# Mutations in a minibinder against a universal stress protein

The target was a universal stress protein from Cyanophyceae.

Target sequence: MYQKILVAIDTSERGKNVFEKALSLAKTNNANLMLLHVLSPEEDNSPLAIPTDFSAPYCDISEVAYKTWQEQWQTFENIGLEVLHSFEKKAKQAEVNVELKQFYGSASRVICKEAKDWQADLIVVGRRGRSGLSEMILGSVSNYVLHHAHCSVLIVQ

Starting minibinder sequence: GLNPRQRRVLERLAREVAERAGGSEEEYEDLFRDLIEEQEEEVVEFLSRPRQADAFVQLYKRWIRSGRLSPSEIADYLFAYFKKLAREEQ

All structures and effects came from computed models and their comparison, not from measurement.

## E73V and L85A

The starting design was the first reference, the design to beat. Its E73 lay against target F103 and hydrogen-bonded to the backbone of target Y104, while its L85 touched target F54.

E73V with L85A was evaluated for its effect on binding, and the prediction was unfavorable. Binder V73 rested on target Y104 without the hydrogen bond, and A85 still reached target F54. The smaller side chains may have buried less surface, but their effects could not be separated.

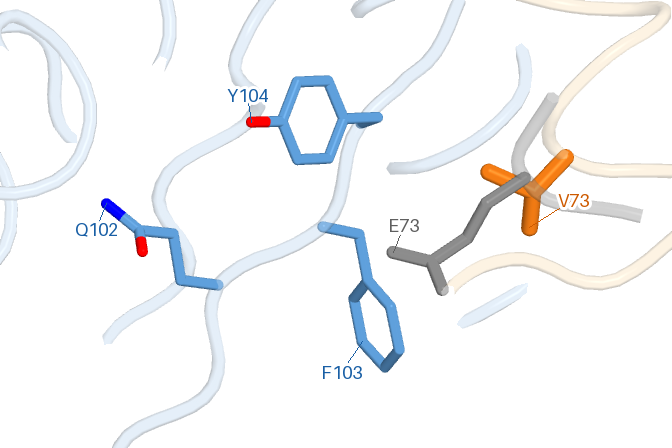
E73V beside target Q102, F103 and Y104, with the old side chain gray, the new one orange and target residues blue. In every panel, a dashed line is a polar contact in that particular model; only those that persist from model to model count as bonds in the text.

## L59E and R68Y

Binder L59, in helix 4, sat among target I61, Y66 and W69. Binder R68, in the following loop, formed a salt bridge with target E77.

Together, L59E and R68Y weakened predicted binding. The binder adopted a different pose, with E59 against target T52 and F54, and Y68 against target I61 and Y66. A carboxylate is costly to bury among hydrophobic residues, which may have prompted the move, although the salt bridge was also lost.

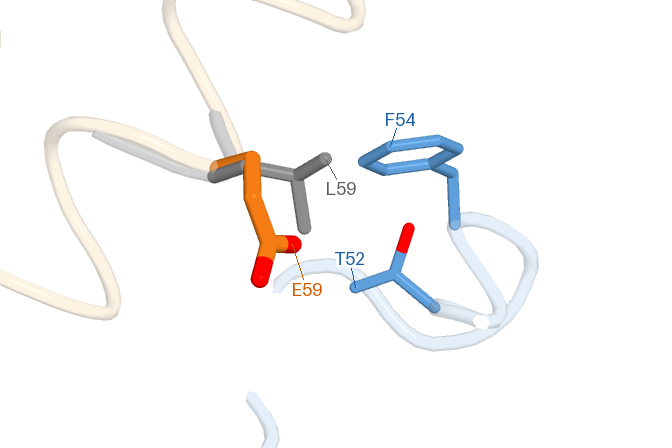
L59E near target T52 and F54, with the old binder laid onto the new pose.

## D76A

In binder helix 5, D76 lay against target G105 and paired with the charge of target R109.

Given D76A, the binder was expected to bind worse. Alanine kept the contact with target G105 but could form no salt bridge, and binder L59 parted from target W69. This single mutation suggested that an acid facing target R109 was valuable.

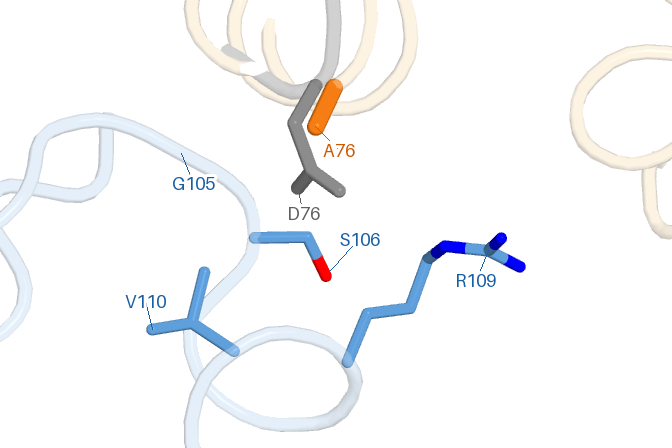
D76A with target G105, S106, R109 and V110.

## L69F

The binder's loop residue L69 leaned on target Y104.

Against the L69F mutant, the reference remained the better predicted binder. Phenylalanine still met target Y104, and binder K84 gained contact with target P41, but binder E73 lost its hydrogen bond to the target backbone. The larger ring may have fitted this loop position less comfortably.

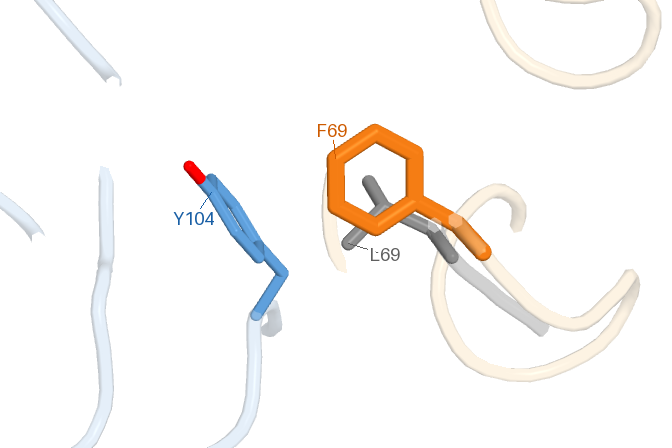
L69F next to target Y104.

## Y77F

Binder Y77, in helix 5, was surrounded by target P41, W69, W73 and Y104, and hydrogen-bonded to that same W73.

The Y77F mutant was predicted to bind more tightly and became the reference. Phenylalanine kept the ring's packing partners without the hydrogen bond. Elsewhere, binder R51 shifted its packing from target A56 to C59, and binder R62 lost a salt bridge with target E63. The largely nonpolar pocket probably suited a plain ring, since a buried hydroxyl does not always repay the cost of leaving water.

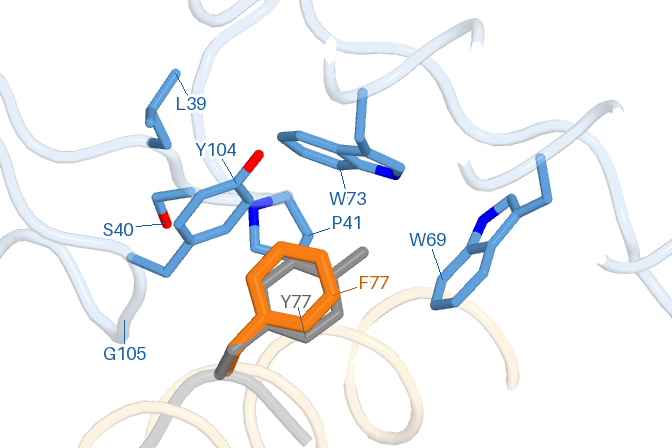
Y77F among target L39, S40, P41, W69, W73, Y104 and G105.

## L59K and D76L

In the new reference, L59 touched target P51, I61, Y66 and W69, while D76 still met target G105 and R109.

Under L59K and D76L, predicted binding was far worse. The binder could not be placed reliably, so no new contacts could be read. Putting a charge into a hydrophobic patch while removing a salt bridge plausibly disturbed two anchors at once.

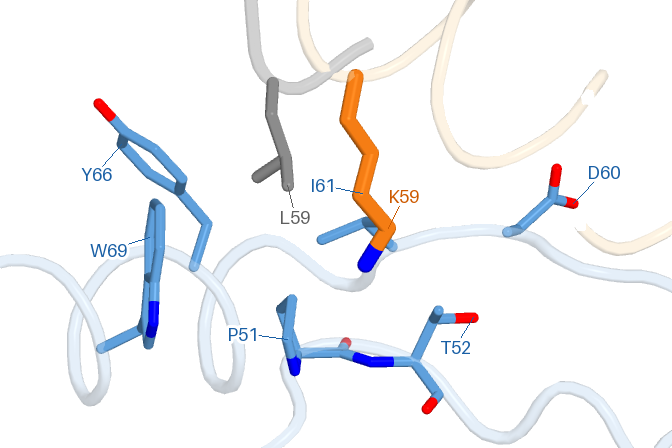
L59K, with the mutant laid onto the earlier design's pose, near target P51, T52, D60, I61, Y66 and W69.

## E73S

Binder E73, in helix 5, hydrogen-bonded to the backbone of target Y104.

E73S was assessed, and its computed effect was neutral, so the reference stayed. Serine only grazed target Y104 and G105. The glutamate's hydrogen bond therefore seemed dispensable here, and its loss was a doubtful explanation for the earlier results with E73V and L69F.

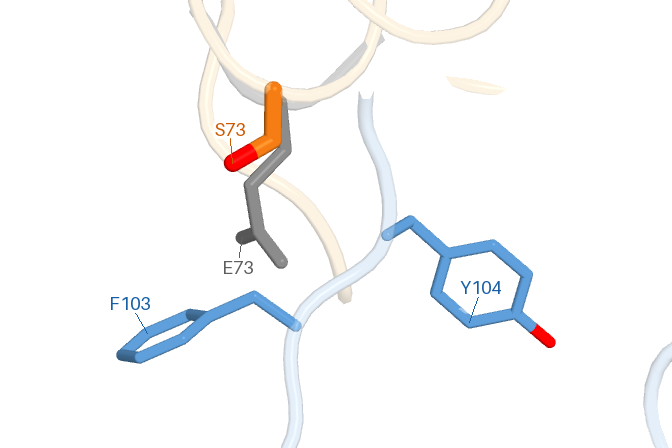
E73S beside target F103 and Y104.

## D76F and Y81F

Binder D76 supplied a salt bridge to target R109. Further along helix 5, Y81 contacted target P41, P51 and W69 and hydrogen-bonded to the backbone of target A49.

D76F with Y81F weakened modelled binding. Binder F76 spread over target G105, R109 and V110, while F81 retained target P41 and W69. Both polar links disappeared, as did a hydrogen bond from binder E38 to target Y144. The added packing apparently did not compensate. Because removing D76 had already been unfavorable, the effect of Y81F itself remained uncertain.

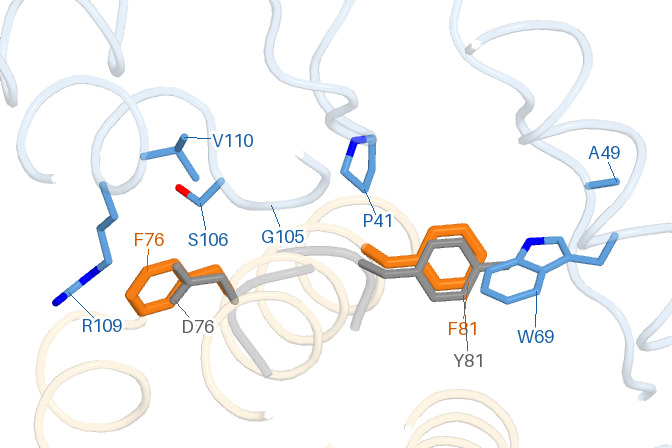
Y81F and D76F with target P41, A49, W69, G105, S106, R109 and V110.

## R51F and A80Y

Binder R51, in helix 4, hydrogen-bonded to a target loop through the backbone of F54, A56 and P57, and also touched target C59. Binder A80, in helix 5, fitted against target P41 and S106.

With R51F and A80Y, the binder was expected to hold the target less well. F51 met target T52, Y58 and C59, while binder Q52 and A55 lost target F54. Y80 kept target S106 but exchanged P41 for E42. Either ring could have unsettled the local fit.

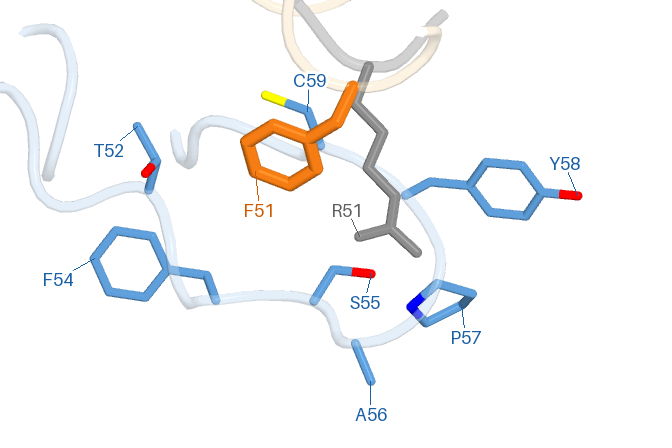
R51F alongside target T52, F54, S55, A56, P57, Y58 and C59.

## R62M

Binder R62, in helix 4, lay along target I61 and Y66 and hydrogen-bonded to the backbone of the former.

The R62M mutant matched the reference in predicted binding and was not retained. Methionine stayed against target Y66, which formed hydrogen bonds with the binder backbone at M62 and W63. Binder Q58 no longer packed against target I61. The arginine's charge appeared unnecessary, perhaps because contacts with target Y66 compensated.

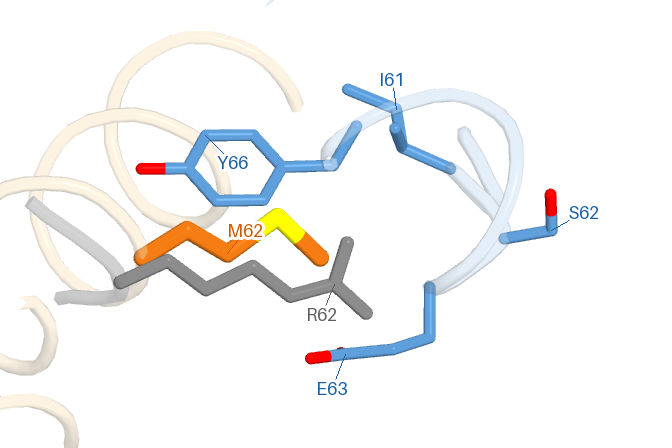
R62M with target I61, S62, E63 and Y66.

## R62L and W63F

Binder R62 contacted target I61 and Y66. Its neighbor W63 spanned target Y66, W69 and Y104, with a hydrogen bond to the first.

The mutant carrying R62L and W63F was predicted to bind more loosely than the reference. L62 kept only target Y66, and F63 only target W69. Binder E73 also lost its hydrogen bond, and L85 its contact with target F54. Since position 62 had tolerated methionine, the loss of the broad indole was the likelier cause, though it was not tested alone.

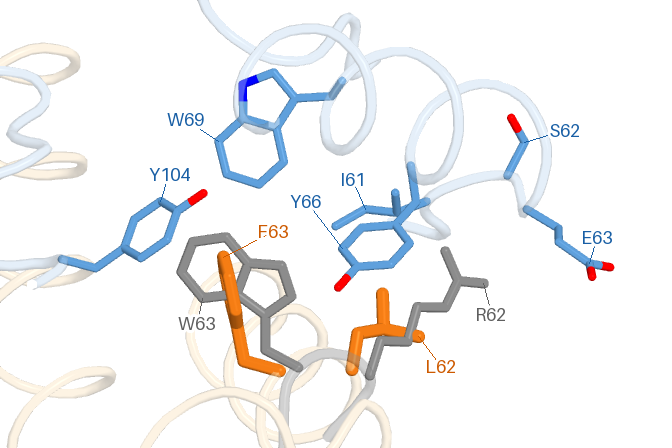
R62L and W63F near target I61, S62, E63, Y66, W69 and Y104.

## E38D and R51A

Binder E38, in helix 2, formed a salt bridge with target R109 and a hydrogen bond with target Y144. Binder R51 held the target backbone at F54, A56 and P57.

Under E38D and R51A, computed binding was better, and both joined Y77F in the reference. D38 kept only the salt bridge, A51 touched only target F54, and binder R62 regained its pairing with target E63. The contacts did not readily explain the gain, as hydrogen bonds were lost. Shorter side chains may have given up less freedom on binding, but neither mutation could be credited alone.

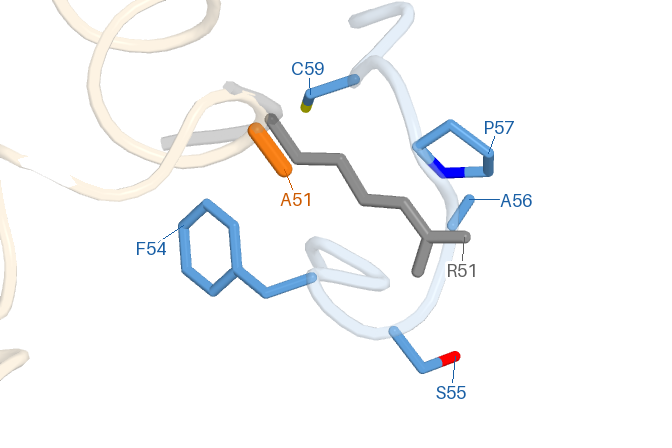
R51A beside target F54, S55, A56, P57 and C59.

## Q52V

Binder Q52, in helix 4, rested against target F54.

When Q52V was evaluated, the prediction was neutral, and glutamine stayed. Valine kept the contact, and binder F82 also reached target F54. Either side chain at position 52 seemed to offer that ring enough surface.

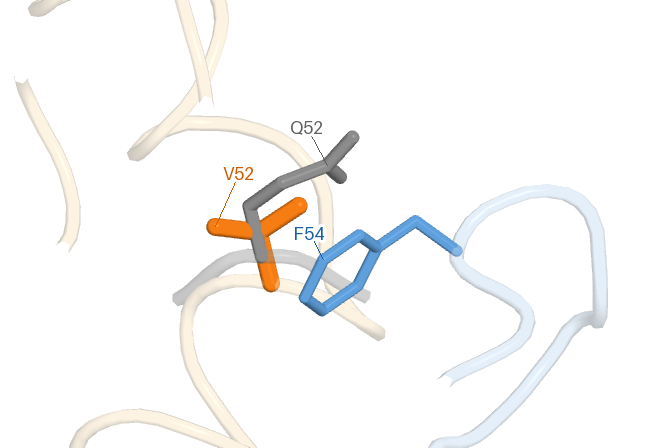
Q52V next to target F54.

## R62F and A80Y

Binder R62 now engaged the backbone of target I61, the charge of target E63 and the ring of target Y66. Binder A80 still adjoined target P41 and S106.

R62F with A80Y greatly weakened predicted binding. F62 lay against target I61 and Y66, but binder L59 and W63 both lost that tyrosine. Y80 met target S106 and R109 and left P41. The phenylalanine may have displaced its neighbors. A80Y had now appeared in two unfavorable mutants, which suggested limited room at position 80 without proving it.

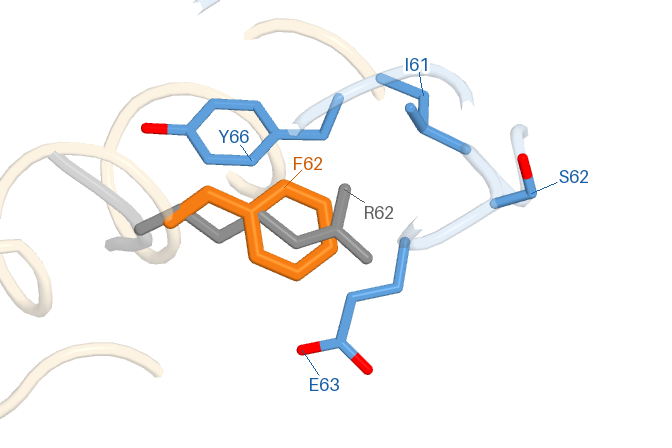
R62F with target I61, S62, E63 and Y66.

## D34W and K84F

Binder D34, in helix 2, only brushed target R109. Binder K84, in helix 5, lay against target P41 and hydrogen-bonded to its backbone.

Given D34W and K84F, the binder was expected to bind far worse. No trustworthy arrangement of the complex emerged, so contacts offered no explanation. Replacing charged residues with bulky aromatics may have crowded the interface or disturbed the binder itself.

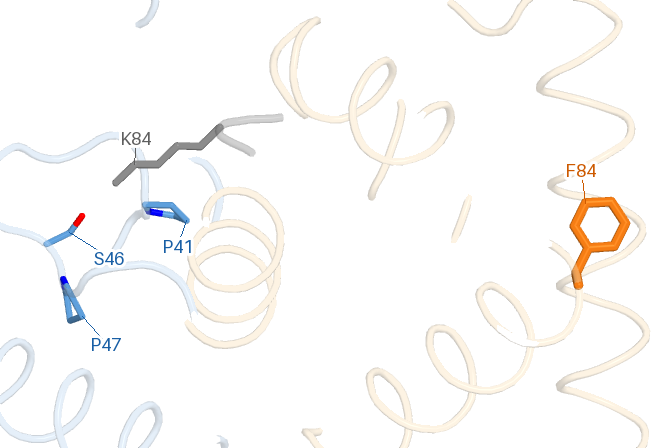
K84F, with the mutant laid onto the earlier design's pose, near target P41, S46 and P47.

## L69P

Binder L69, in the loop between helices 4 and 5, still rested on target Y104.

The L69P mutant outperformed the reference in predicted binding and replaced it. Proline kept the contact with target Y104. The side chain of binder W63 left target Y66 to pack against and hydrogen-bond with target Q70, while its backbone bonded to Y66. Binder R62 lost its salt bridge with target E63. A compact, rigid residue may have set the loop in a favorable shape, which the bulkier phenylalanine had not done.

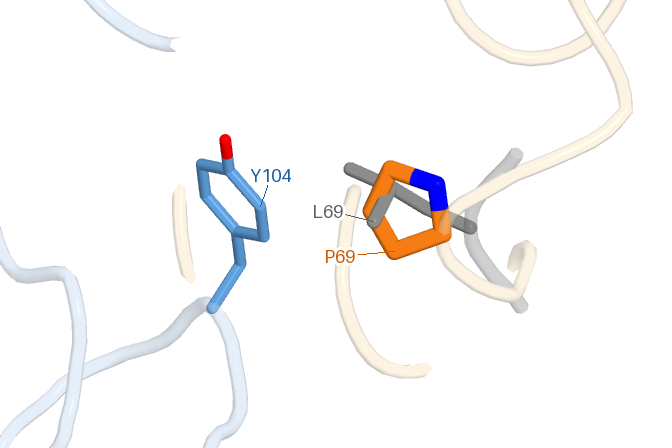
L69P next to target Y104.

## The final design and the target's preferences

The best design carried E38D, R51A, L69P and Y77F. It was predicted to bind far better than the starting design, with a confidently modelled interface.

Final sequence: GLNPRQRRVLERLAREVAERAGGSEEEYEDLFRDLIEDQEEEVVEFLSRPAQADAFVQLYKRWIRSGRPSPSEIADFLFAYFKKLAREEQ

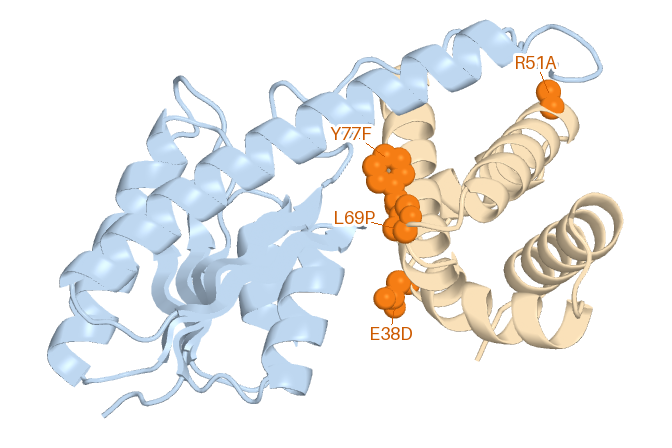
The whole final complex, with the target pale blue, the binder pale orange and the side chains that differ from the start as orange spheres.

The predictions favored a hydrophobic center built from binder helices 4 and 5. Position 77 did better with phenylalanine than tyrosine among target P41, W69, W73 and Y104. Beside it, the best design kept an aliphatic L59 against target I61, Y66 and W69, a broad aromatic W63, a small A80, and Y81 and K84 as hydrogen-bond donors to the target backbone. Support for these came only from paired mutations. In the binder's connecting loop, position 69 favored proline over leucine, and leucine over phenylalanine.

Target R109 was best met by acids at binder positions 76 and 38, with direct evidence for D76. The shorter D38 and A51 were favored as a pair. Binder positions 52, 62 and 73 were more permissive, accepting valine, methionine and serine respectively.

The predictions argued against removing the acid at binder position 76 or enlarging residue 69. Less directly, they disfavored a charge at 59, a smaller ring at 63, and new aromatic bulk at 34, 51, 62, 80 or 84.